# Reshaping an antibody against a soybean saposin B-type protein

Our target was the Saposin B-type domain-containing protein from Glycine max.

Target sequence: MSNEIKLIFHHNGKFIQNGNGALEYVDGEFCVWEEVETDLVNVWTPQELCKACRNYVKFVSVCYLVHGIGLQKLENDRDVLSMCQIGLADPKKRSACILIKC

Starting antibody Fv, with heavy (HC) and light (LC) chains each numbered sequentially: VH: EVQLVESGGGLVKPGGSLRLSCAASGFTFSKAFMNWVRQAPGKGLEWVGRIYIKEFGGPTDYAAPVKGRFTISRDDSKNTLYLQMNSLKSEDTAVYYCTTPPKNSPTPNIFQYWGQGTLVTVSS VL: QSVLTQPPSVSGAPGQRVTISCTGSSSNIGDGYGVYWYQQLPGTAPKLIIYGNKGRPSGVPDRFSASKSGPSASLAITGLQAEDEADYYCQSGDSSLGGLAVFGTGTKVTVL

Co-folded model of the target and the binder:
């Protein structure tokens, strides 16, 4: 049985550090890709989503959101796997948030 | 069942023009990235170009050898992808395939469903 | 411009293992792009057999497997069967081309 998640792609915003040193993403927009099989997700998915959502800017950094922990860098296949596994573990949402800084 | 059927191939002289069509069925065409891939007789696969979904502006990308000469368009009301080929050269001789990624793929770079292709021959 | 390099041919007897290399660069496979593998039987359209680095579409036998290390990838076919005689292509995106697709040069697999 295939595993599907919602990809919530945040772009055109910026990362800031709060008083605790944690990263927050502010002033962004988002688009949603429904029912995405996790096997289709890889490290350049953010670049393709950016083009698909008409955001042609150069990336500085890419993160994903872990509830209760915060933003984590998305840099390699292991990070992609972790993001998808965490997204599948939330039975109510079954989603993953990807965030880019222009 | 996903089906892609190319048409419009034929013999054309160098410098000529030809328009290929790809009729799609069995999936939501308006939500799919669409690609053209070609294969010269006895040779390997070569990516030609793509068109994104119109909900997000429908931009196109082209391989360097065809950029400026080929134009990809789509008509979502007819479930049809087009390839307009102008200023054709002998090196454009190939079987042309339309192809699309899996359902809801976040990337256009996966070629899961293929038509059977249509042959374009550019010869004087 | 950019192309992924594959051996022109490989061969094996039925039941044997063959591998097909796919050598890219730091701008494609080495840049973290997924590697996709296609089988093309004579006179037919290509068929996707591996997506990403090692995933198999439903219905593809588990005797097909793939791996990736740095700028290179490899497809392995174990338990080689007569119906595996085909051309095989790897494919990736390439950052020096703005994320456009690039195919490998193709490998003919011959079953002896």
């Amino acid at each position: 049985m295939s595993n599907e998640i919602k990809l919530i792609f945040h772009h055109n915003g910026k990362f800031i550090q709060n008083g605790n040193g944690a990263l927050e993403y502010v002033d962004g927009e988002f688009c949603v890709w429904e029912e995405v099989e996790t096997d289709l997700v890889n490290v350049w998915t953010p670049q393709e989503l950016c083009k698909a959502c008409r955001n042609y800017v150069k990336f500085v950094s890419v993160c994903y959101l872990v509830h209760g922990i915060g933003l984590q860098k998305l840099e390699n296949d292991r990070d992609v796997l972790s993001m998808c596994q965490i997204g599948l573990a939330d039975p109510k949402k079954r989603s993953a948030c990807i965030l880019i800084k222009c | 069942e996903v089906q892609l059927v190319e048409s419009g191939g034929g013999l054309v002289k160098p410098g000529g023009s030809l328009r290929l069509s790809c009729a799609a069925s069995g999936f939501t065409f308006s939500k799919a990235f669409m690609n053209w891939v070609r294969q010269a007789p006895g040779k390997g696969l070569e990516w030609v170009g793509r068109i994104y979904i119109k909900e997000f502006g429908g931009p196109t990308d082209y391989a360097a050898p065809v950029k400026g000469r080929f134009t990809i368009s789509r008509d979502d009301s007819k479930n049809t992808l087009y390839l307009q080929m102008n200023s054709l050269k002998s090196e454009d001789t190939a079987v042309y395939y339309c192809t699309t990624p899996p359902k809801n793929s976040p990337t256009p770079n996966i070629f899961q469903y293929w038509g059977q292709g249509t042959l374009v021959t550019v010869s004087s | 411009q950019s192309v992924l390099t594959q051996p022109p041919s490989v061969s094996g007897a039925p039941g044997q293992r063959v591998t097909i290399s796919c050598t890219g660069s730091s701008s494609n496979i080495g840049d973290g792009y997924g590697v996709y593998w296609y089988q093309q039987l004579p006179g037919t359209a290509p068929k996707l057999i591996i997506y990403g680095n090692k995933g198999r579409p439903s219905g593809v036998p588990d005797r097909f497997s793939a791996s990736k290390s740095g700028p290179s990838a490899s497809l392995a076919i174990t338990g080689l069967q007569a119906e595996d005689e085909a051309d095989y292509y790897c494919q990736s995106g390439d950052s020096s081309l703005g994320g456009l697709a690039v195919f490998g040069t193709g490998t003919k697999v011959t079953v002896l």

Every structure, and every gain, loss or neutral effect, was a computational estimate rather than a measurement.

## Design 1

With HC Phe56Tyr, Thr107Tyr and Ile110Leu, predicted binding dropped sharply. No reliable complex emerged. Originally, HC Phe56 in CDR-H2 lay against target Cys31, Trp33, Ala52 and Cys53, while in CDR-H3, Ile110 met target Leu40 and Thr107 only brushed the surface. We could not single out a culprit.

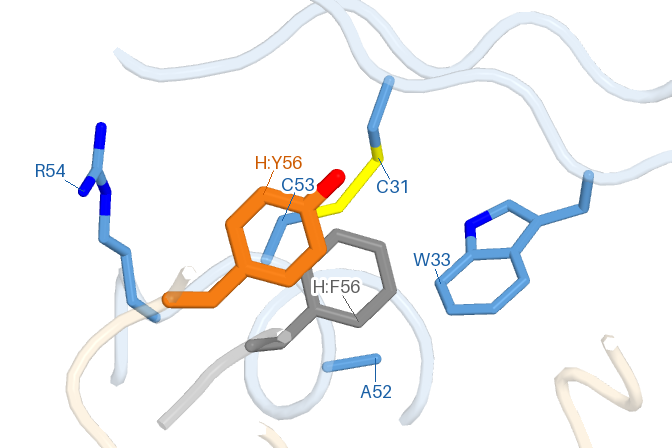
HC Phe56Tyr with target Trp33, Ala52 and Cys53, showing the old side chain in gray, the new in orange and target residues in blue. The close-ups each come from a single predicted structure, whose polar contacts are dashed; a bond that most other predictions lack is treated as absent in the text.

## Design 2

It seemed from the model that HC Thr107Lys, LC Tyr51Asn and LC Gly98Ile were strongly unfavorable to binding. All three positions had been peripheral, with framework LC Tyr51 grazing target Glu37 and Asp39. Without a credible pose, the contacts offered no explanation.

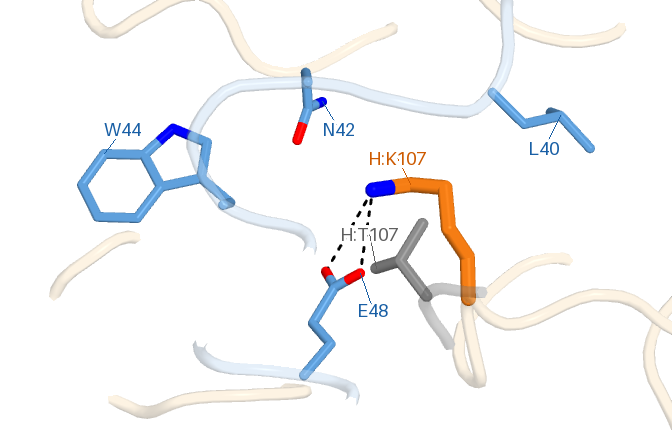
HC Thr107Lys with target Leu40, Trp44 and Glu48.

## Design 3

HC Ile53Phe, HC Ile110Val and LC Asp31Ala were expected to improve binding, and we carried all three forward. The new HC phenylalanine rested against target Trp33, which isoleucine had hardly reached, and the valine still met target Leu40. In CDR-L1, Ala31 gained a backbone hydrogen bond to target Trp44. Removing a negative charge near an acidic surface may also have helped, though no mutation was tested alone.

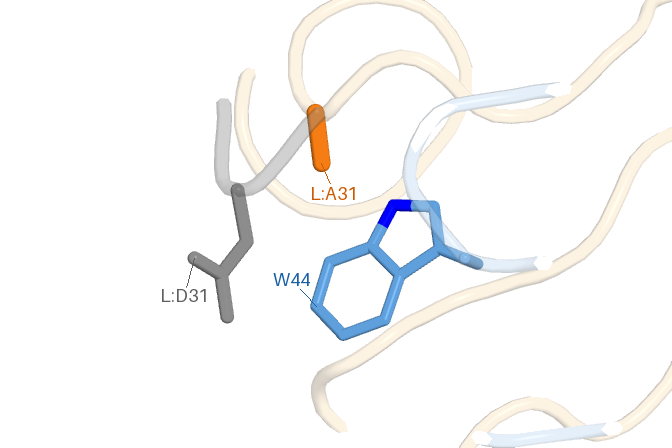
LC Asp31Ala with target Trp44.

## Design 4

Our model suggested that HC Phe56Tyr, HC Val110Thr and LC Gly32Asn scarcely affected recognition, so we kept Design 3. HC Tyr56 additionally reached target Arg54, HC Thr110 retained target Leu40, and LC Asn32 hydrogen-bonded to target Asp77. Meanwhile, HC Pro102 lost target Leu40. Gains and losses may simply have canceled.

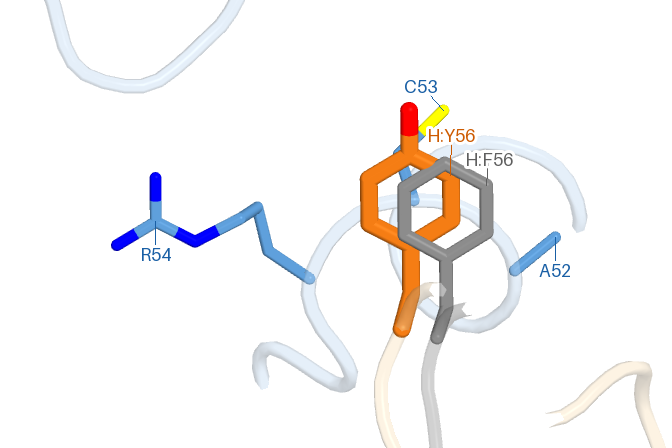
HC Phe56Tyr with target Ala52, Cys53 and Arg54.

## Design 5

Given HC Phe53Asp, LC Ala31Gly and LC Tyr33Phe, computed binding fell below that of the best design so far. Both LC positions kept their contacts with target Trp44, but HC Asp53 no longer met target Trp33. Trading an aromatic contact for a charge that is costly to bury was a plausible cause.

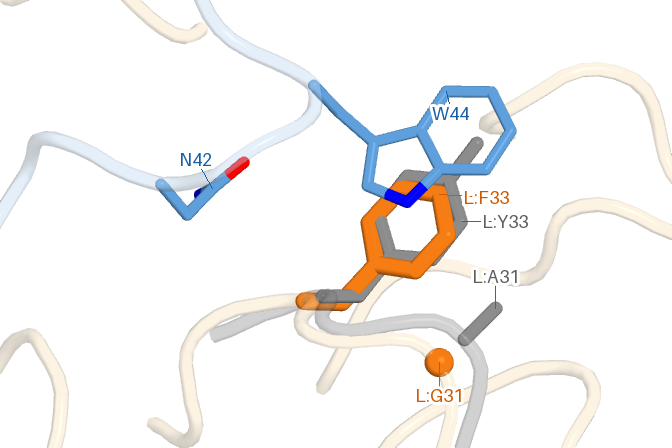
LC Tyr33Phe and Ala31Gly with target Asn42 and Trp44.

## Design 6

HC Pro108Leu, LC Tyr33His and LC Tyr36Phe appeared unfavorable to predicted binding. Yet HC Leu108 made a backbone hydrogen bond to target Glu48, LC His33 added a hydrogen bond to target Trp44, and LC Phe36 settled against target Leu40. Elsewhere, HC Tyr52 lost target Ala52 and HC Pro59 lost target Asn55. Perhaps CDR-H3 missed the stiffness of proline.

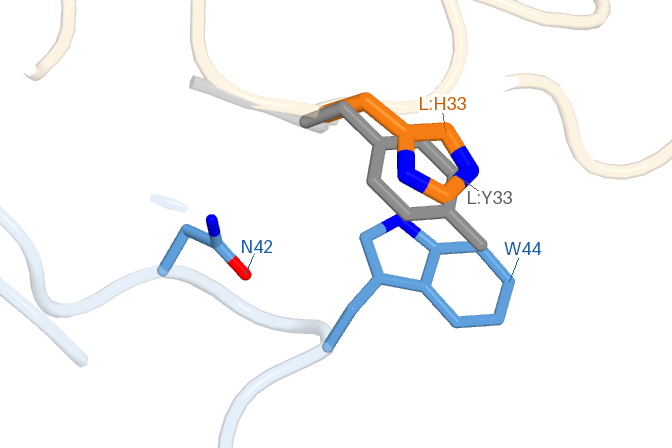
LC Tyr33His with target Asn42 and Trp44.

## Design 7

HC Tyr52Trp, HC Pro108Asn and LC Gly32Leu were expected to weaken binding greatly. The model could not place the antibody with confidence. HC Tyr52 had leaned on target Lys51 and Ala52, HC Pro108 on target Glu48, and LC Gly32 had skirted target Val43 and Trp44. Added bulk or altered loop shape could have been responsible.

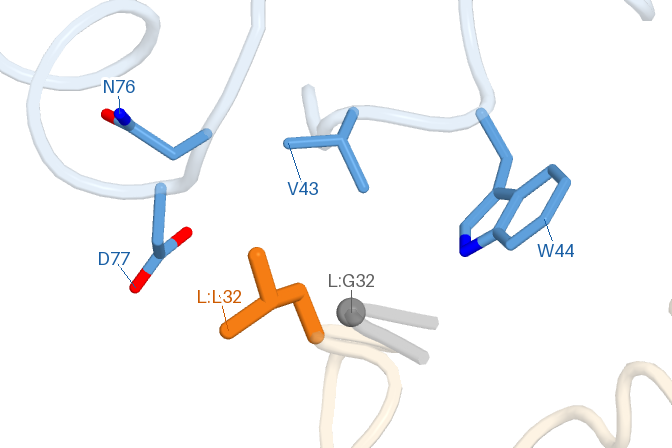
LC Gly32Leu with target Val43, Trp44 and Asp77.

## Design 8

Our model suggested that HC Pro106Arg, on its own, severely hindered recognition. This CDR-H3 proline had nestled among target Leu7, Val36, Leu40 and Thr45, a largely hydrophobic patch where strand, loop and helix met. With arginine, no dependable pose remained. A long, charged side chain probably suited neither that patch nor the loop's shape.

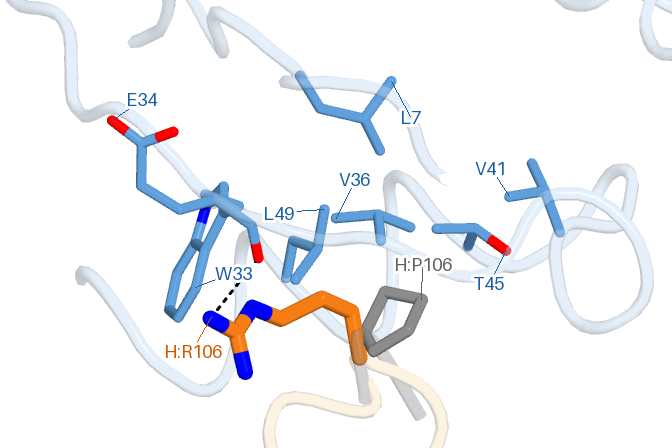
HC Pro106Arg with target Leu7, Val36 and Thr45.

## Design 9

With HC Thr107Gly, LC Tyr33Leu and LC Tyr51Gln, predicted binding rose, making this the best design so far. LC Gln51 turned a nonbonded contact with target Glu37 into a hydrogen bond, a natural role for an amide beside a carboxylate. LC Leu33 kept target Trp44 and added a backbone hydrogen bond to target Asn42, while HC position 107 stayed marginal. HC Arg50 also gained a salt bridge to target Glu48, although LC Ala31 lost its hydrogen bond. The credit belonged to the set.

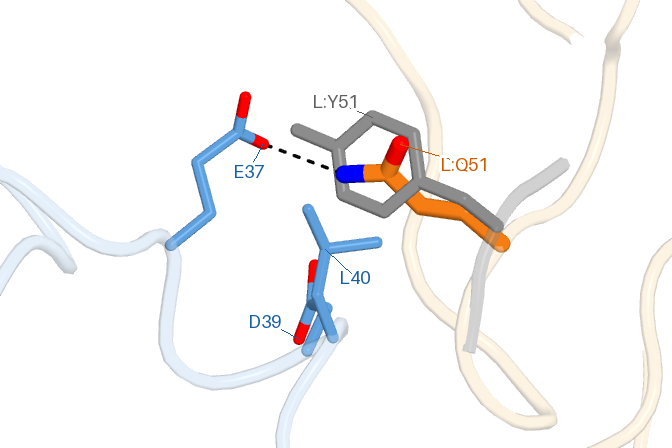
LC Tyr51Gln with target Glu37, Asp39 and Leu40.

## Design 10

HC Phe56Ala, placed in the best design so far, seemed favorable to modelled binding, and we kept it. Phenylalanine had touched target Ala52, Cys53 and Arg54, whereas alanine touched only Ala52. So here was an improvement that lost contacts could not explain. Perhaps removing the ring let CDR-H2 sit more comfortably.

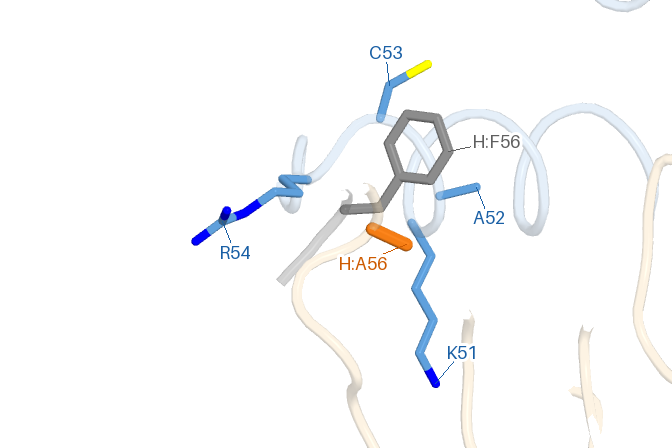
HC Phe56Ala with target Ala52, Cys53 and Arg54.

## Design 11

HC Glu55Phe, LC Leu33Ile and LC Gly52Tyr were expected to weaken binding. HC position 55 remained peripheral, and LC Ile33 preserved leucine's contacts. In CDR-L2, Tyr52 spread over target Asp39, Val41 and Asn42 and hydrogen-bonded to target Asp77, but neighboring LC Gln51 lost target Asp39. The ring may have displaced its neighbor, though that was uncertain.

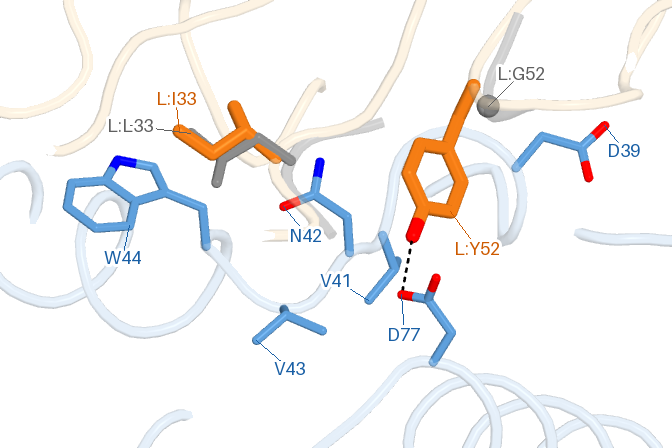
LC Gly52Tyr and Leu33Ile with target Asp39, Asn42, Trp44 and Asp77.

## Design 12

Our model suggested that HC Arg50His, Ala56Trp and Pro102Tyr badly hindered recognition. No trustworthy arrangement was found. HC Arg50 had paired with target Glu48, while the compact HC Ala56 and Pro102 had met target Ala52 and Leu40, respectively. Shorter, mostly neutral histidine was unlikely to preserve the salt bridge, and the large rings may have crowded the interface.

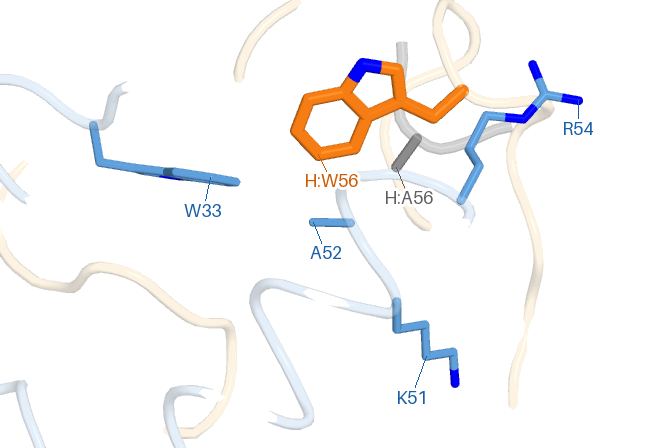
HC Ala56Trp, laid onto the earlier design's pose, with target Trp33, Lys51, Ala52 and Arg54.

## Design 13

Given LC Gly32Tyr, Leu33Pro and Gly98Val, computed binding dropped steeply. The complex could no longer be modelled convincingly. LC Gly32 and Leu33 had made backbone hydrogen bonds to target Val43 and Asn42, and Gly98 in CDR-L3 had grazed target Trp44. Proline lacks a backbone NH and glycine permits unusual turns, so these mutations may have distorted CDR-L1.

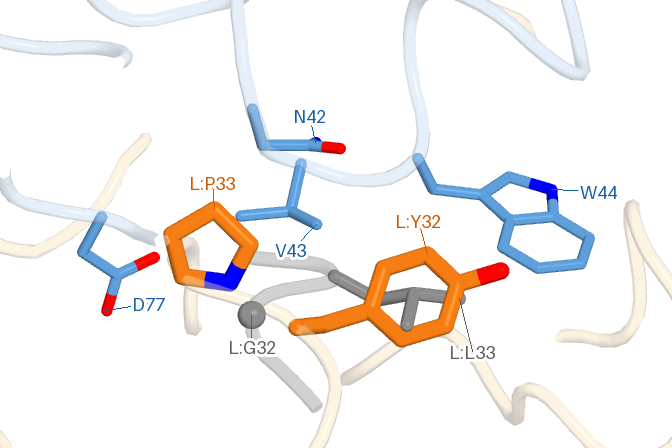
LC Gly32Tyr and Leu33Pro, laid onto the earlier design's pose, with target Asn42, Val43 and Trp44.

## Design 14

In the prediction, HC Arg50Tyr, HC Pro59Met and LC Ser95Pro seemed unfavorable to binding. HC Tyr50 hydrogen-bonded to target Lys51, ending arginine's uneasy proximity to that positive charge but surrendering the salt bridge to target Glu48. HC Met59 additionally reached target Tyr56, and LC Pro95 kept target Trp44. Framework HC Asp61 also lost its salt bridge to target Lys51. The lost charge pairs probably outweighed the gains.

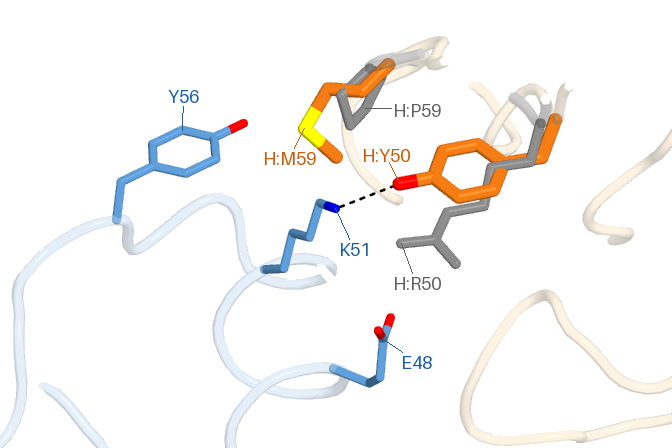
HC Pro59Met and Arg50Tyr with target Glu48, Lys51 and Tyr56.

## Design 15

HC Arg50Pro, HC Pro102Gln and LC Tyr36Phe were expected to weaken binding. HC Pro50 made no lasting contact, and polar HC Gln102 only skimmed target Leu40, although LC Phe36 moved against it. Once again, replacing HC Arg50 coincided with losing the salt bridges to target Glu48 and Lys51, and with HC Pro106 leaving target Leu7. The arginine may have helped position the whole interface.

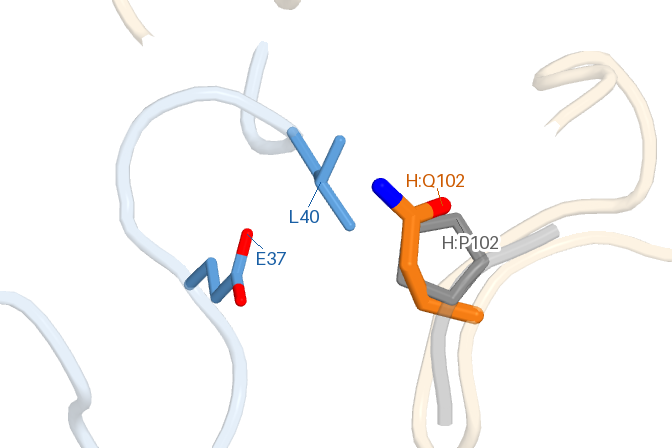
HC Pro102Gln with target Glu37 and Leu40.

## Design 16

Our model suggested that HC Tyr52Phe, HC Lys103Phe and LC Gly99Asp greatly hindered recognition. The pose became unreliable. HC Tyr52 had hydrogen-bonded to target Glu48, which phenylalanine's side chain could not do. HC Lys103 had grazed target Glu35, and LC Gly99 target Glu48, so removing a positive charge and adding a negative one may have compounded the problem.

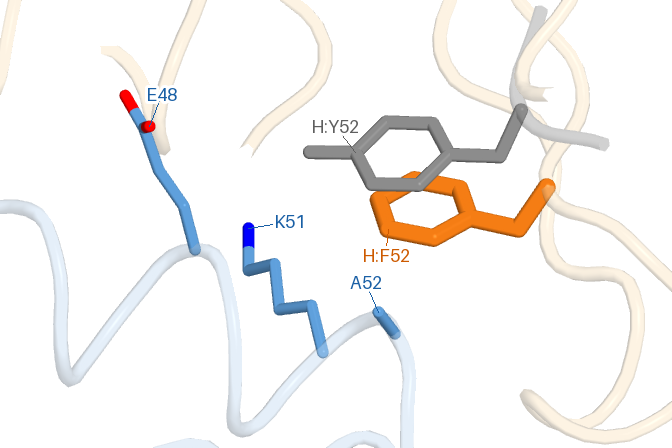
HC Tyr52Phe with target Glu48, Lys51 and Ala52.

## Design 17

With HC Tyr52Leu, HC Ser105Arg and LC Gly32Glu, predicted binding fell dramatically. We obtained no convincing complex. Leucine removed the tyrosine hydroxyl beside target Glu48, arginine enlarged a residue that had just skimmed target Trp33 and Leu40, and glutamate replaced the glycine bonded to target Val43's backbone. Any of these could have contributed.

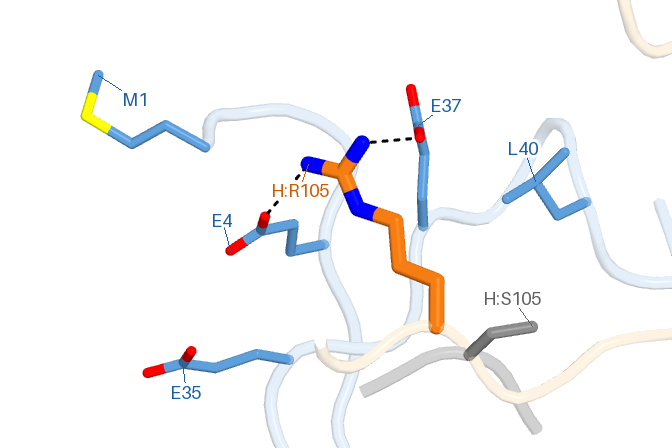
HC Ser105Arg with target Glu35, Glu37 and Leu40.

## Design 18

HC Asn104Leu, HC Pro108Arg and LC Tyr36Leu seemed highly unfavorable to computed binding. The antibody's placement was left uncertain. HC Asn104 had hydrogen-bonded to the backbone of target Glu34, a job leucine's side chain could not take over, and LC Tyr36 had been peripheral. Arginine might have complemented target Glu48, but it displaced the proline resting there and may have loosened CDR-H3.

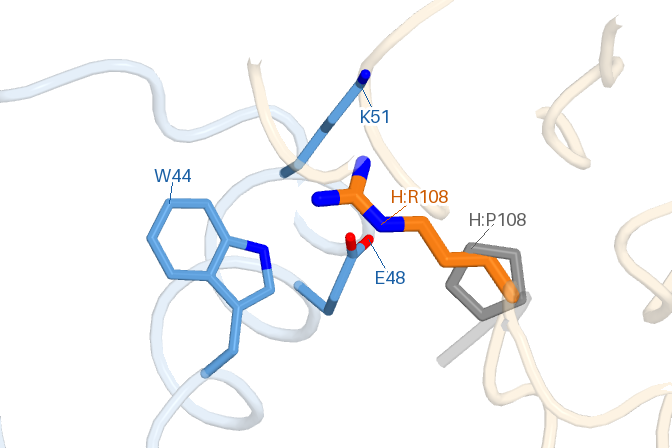
HC Pro108Arg, laid onto the earlier design's pose, with target Trp44, Glu48 and Lys51.

## What the predictions favored

Design 10 was the best overall, with a confidently modelled interface and far better predicted binding than the start. It carried HC Ile53Phe, Phe56Ala, Thr107Gly and Ile110Val, plus LC Asp31Ala, Tyr33Leu and Tyr51Gln.

Final sequence: VH: EVQLVESGGGLVKPGGSLRLSCAASGFTFSKAFMNWVRQAPGKGLEWVGRIYFKEAGGPTDYAAPVKGRFTISRDDSKNTLYLQMNSLKSEDTAVYYCTTPPKNSPGPNVFQYWGQGTLVTVSS VL: QSVLTQPPSVSGAPGQRVTISCTGSSSNIGAGLGVYWYQQLPGTAPKLIIQGNKGRPSGVPDRFSASKSGPSASLAITGLQAEDEADYYCQSGDSSLGGLAVFGTGTKVTVL

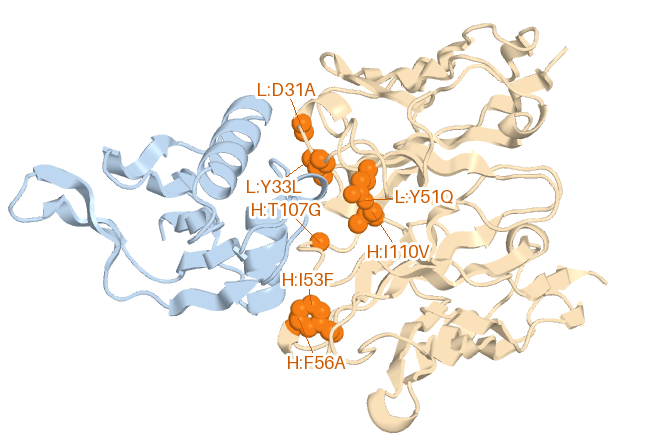
The whole final complex, with the target pale blue, the binder pale orange and side chains differing from the start as orange spheres.

So what did this target want? The predictions favored compact, nonpolar CDR-H3 residues around target Leu40, namely HC Pro102, Pro106 and Val110, with HC Pro108 against target Glu48. They favored polar partners for the helical Glu48 and Lys51: positive HC Arg50, hydroxyl-bearing HC Tyr52 and negative HC Asp61. Amides at HC 104 and LC 51 suited target Glu34 and Glu37, while LC Gly32 and Leu33 followed the target backbone at Val43 and Asn42, with leucine against Trp44.

The clearest lessons, from single mutations, were to prefer alanine over phenylalanine at HC 56 and to avoid arginine at HC 106. More tentatively, the predictions argued against replacing HC Arg50, Tyr52 or the CDR-H3 prolines, and against adding bulk merely to make more contacts.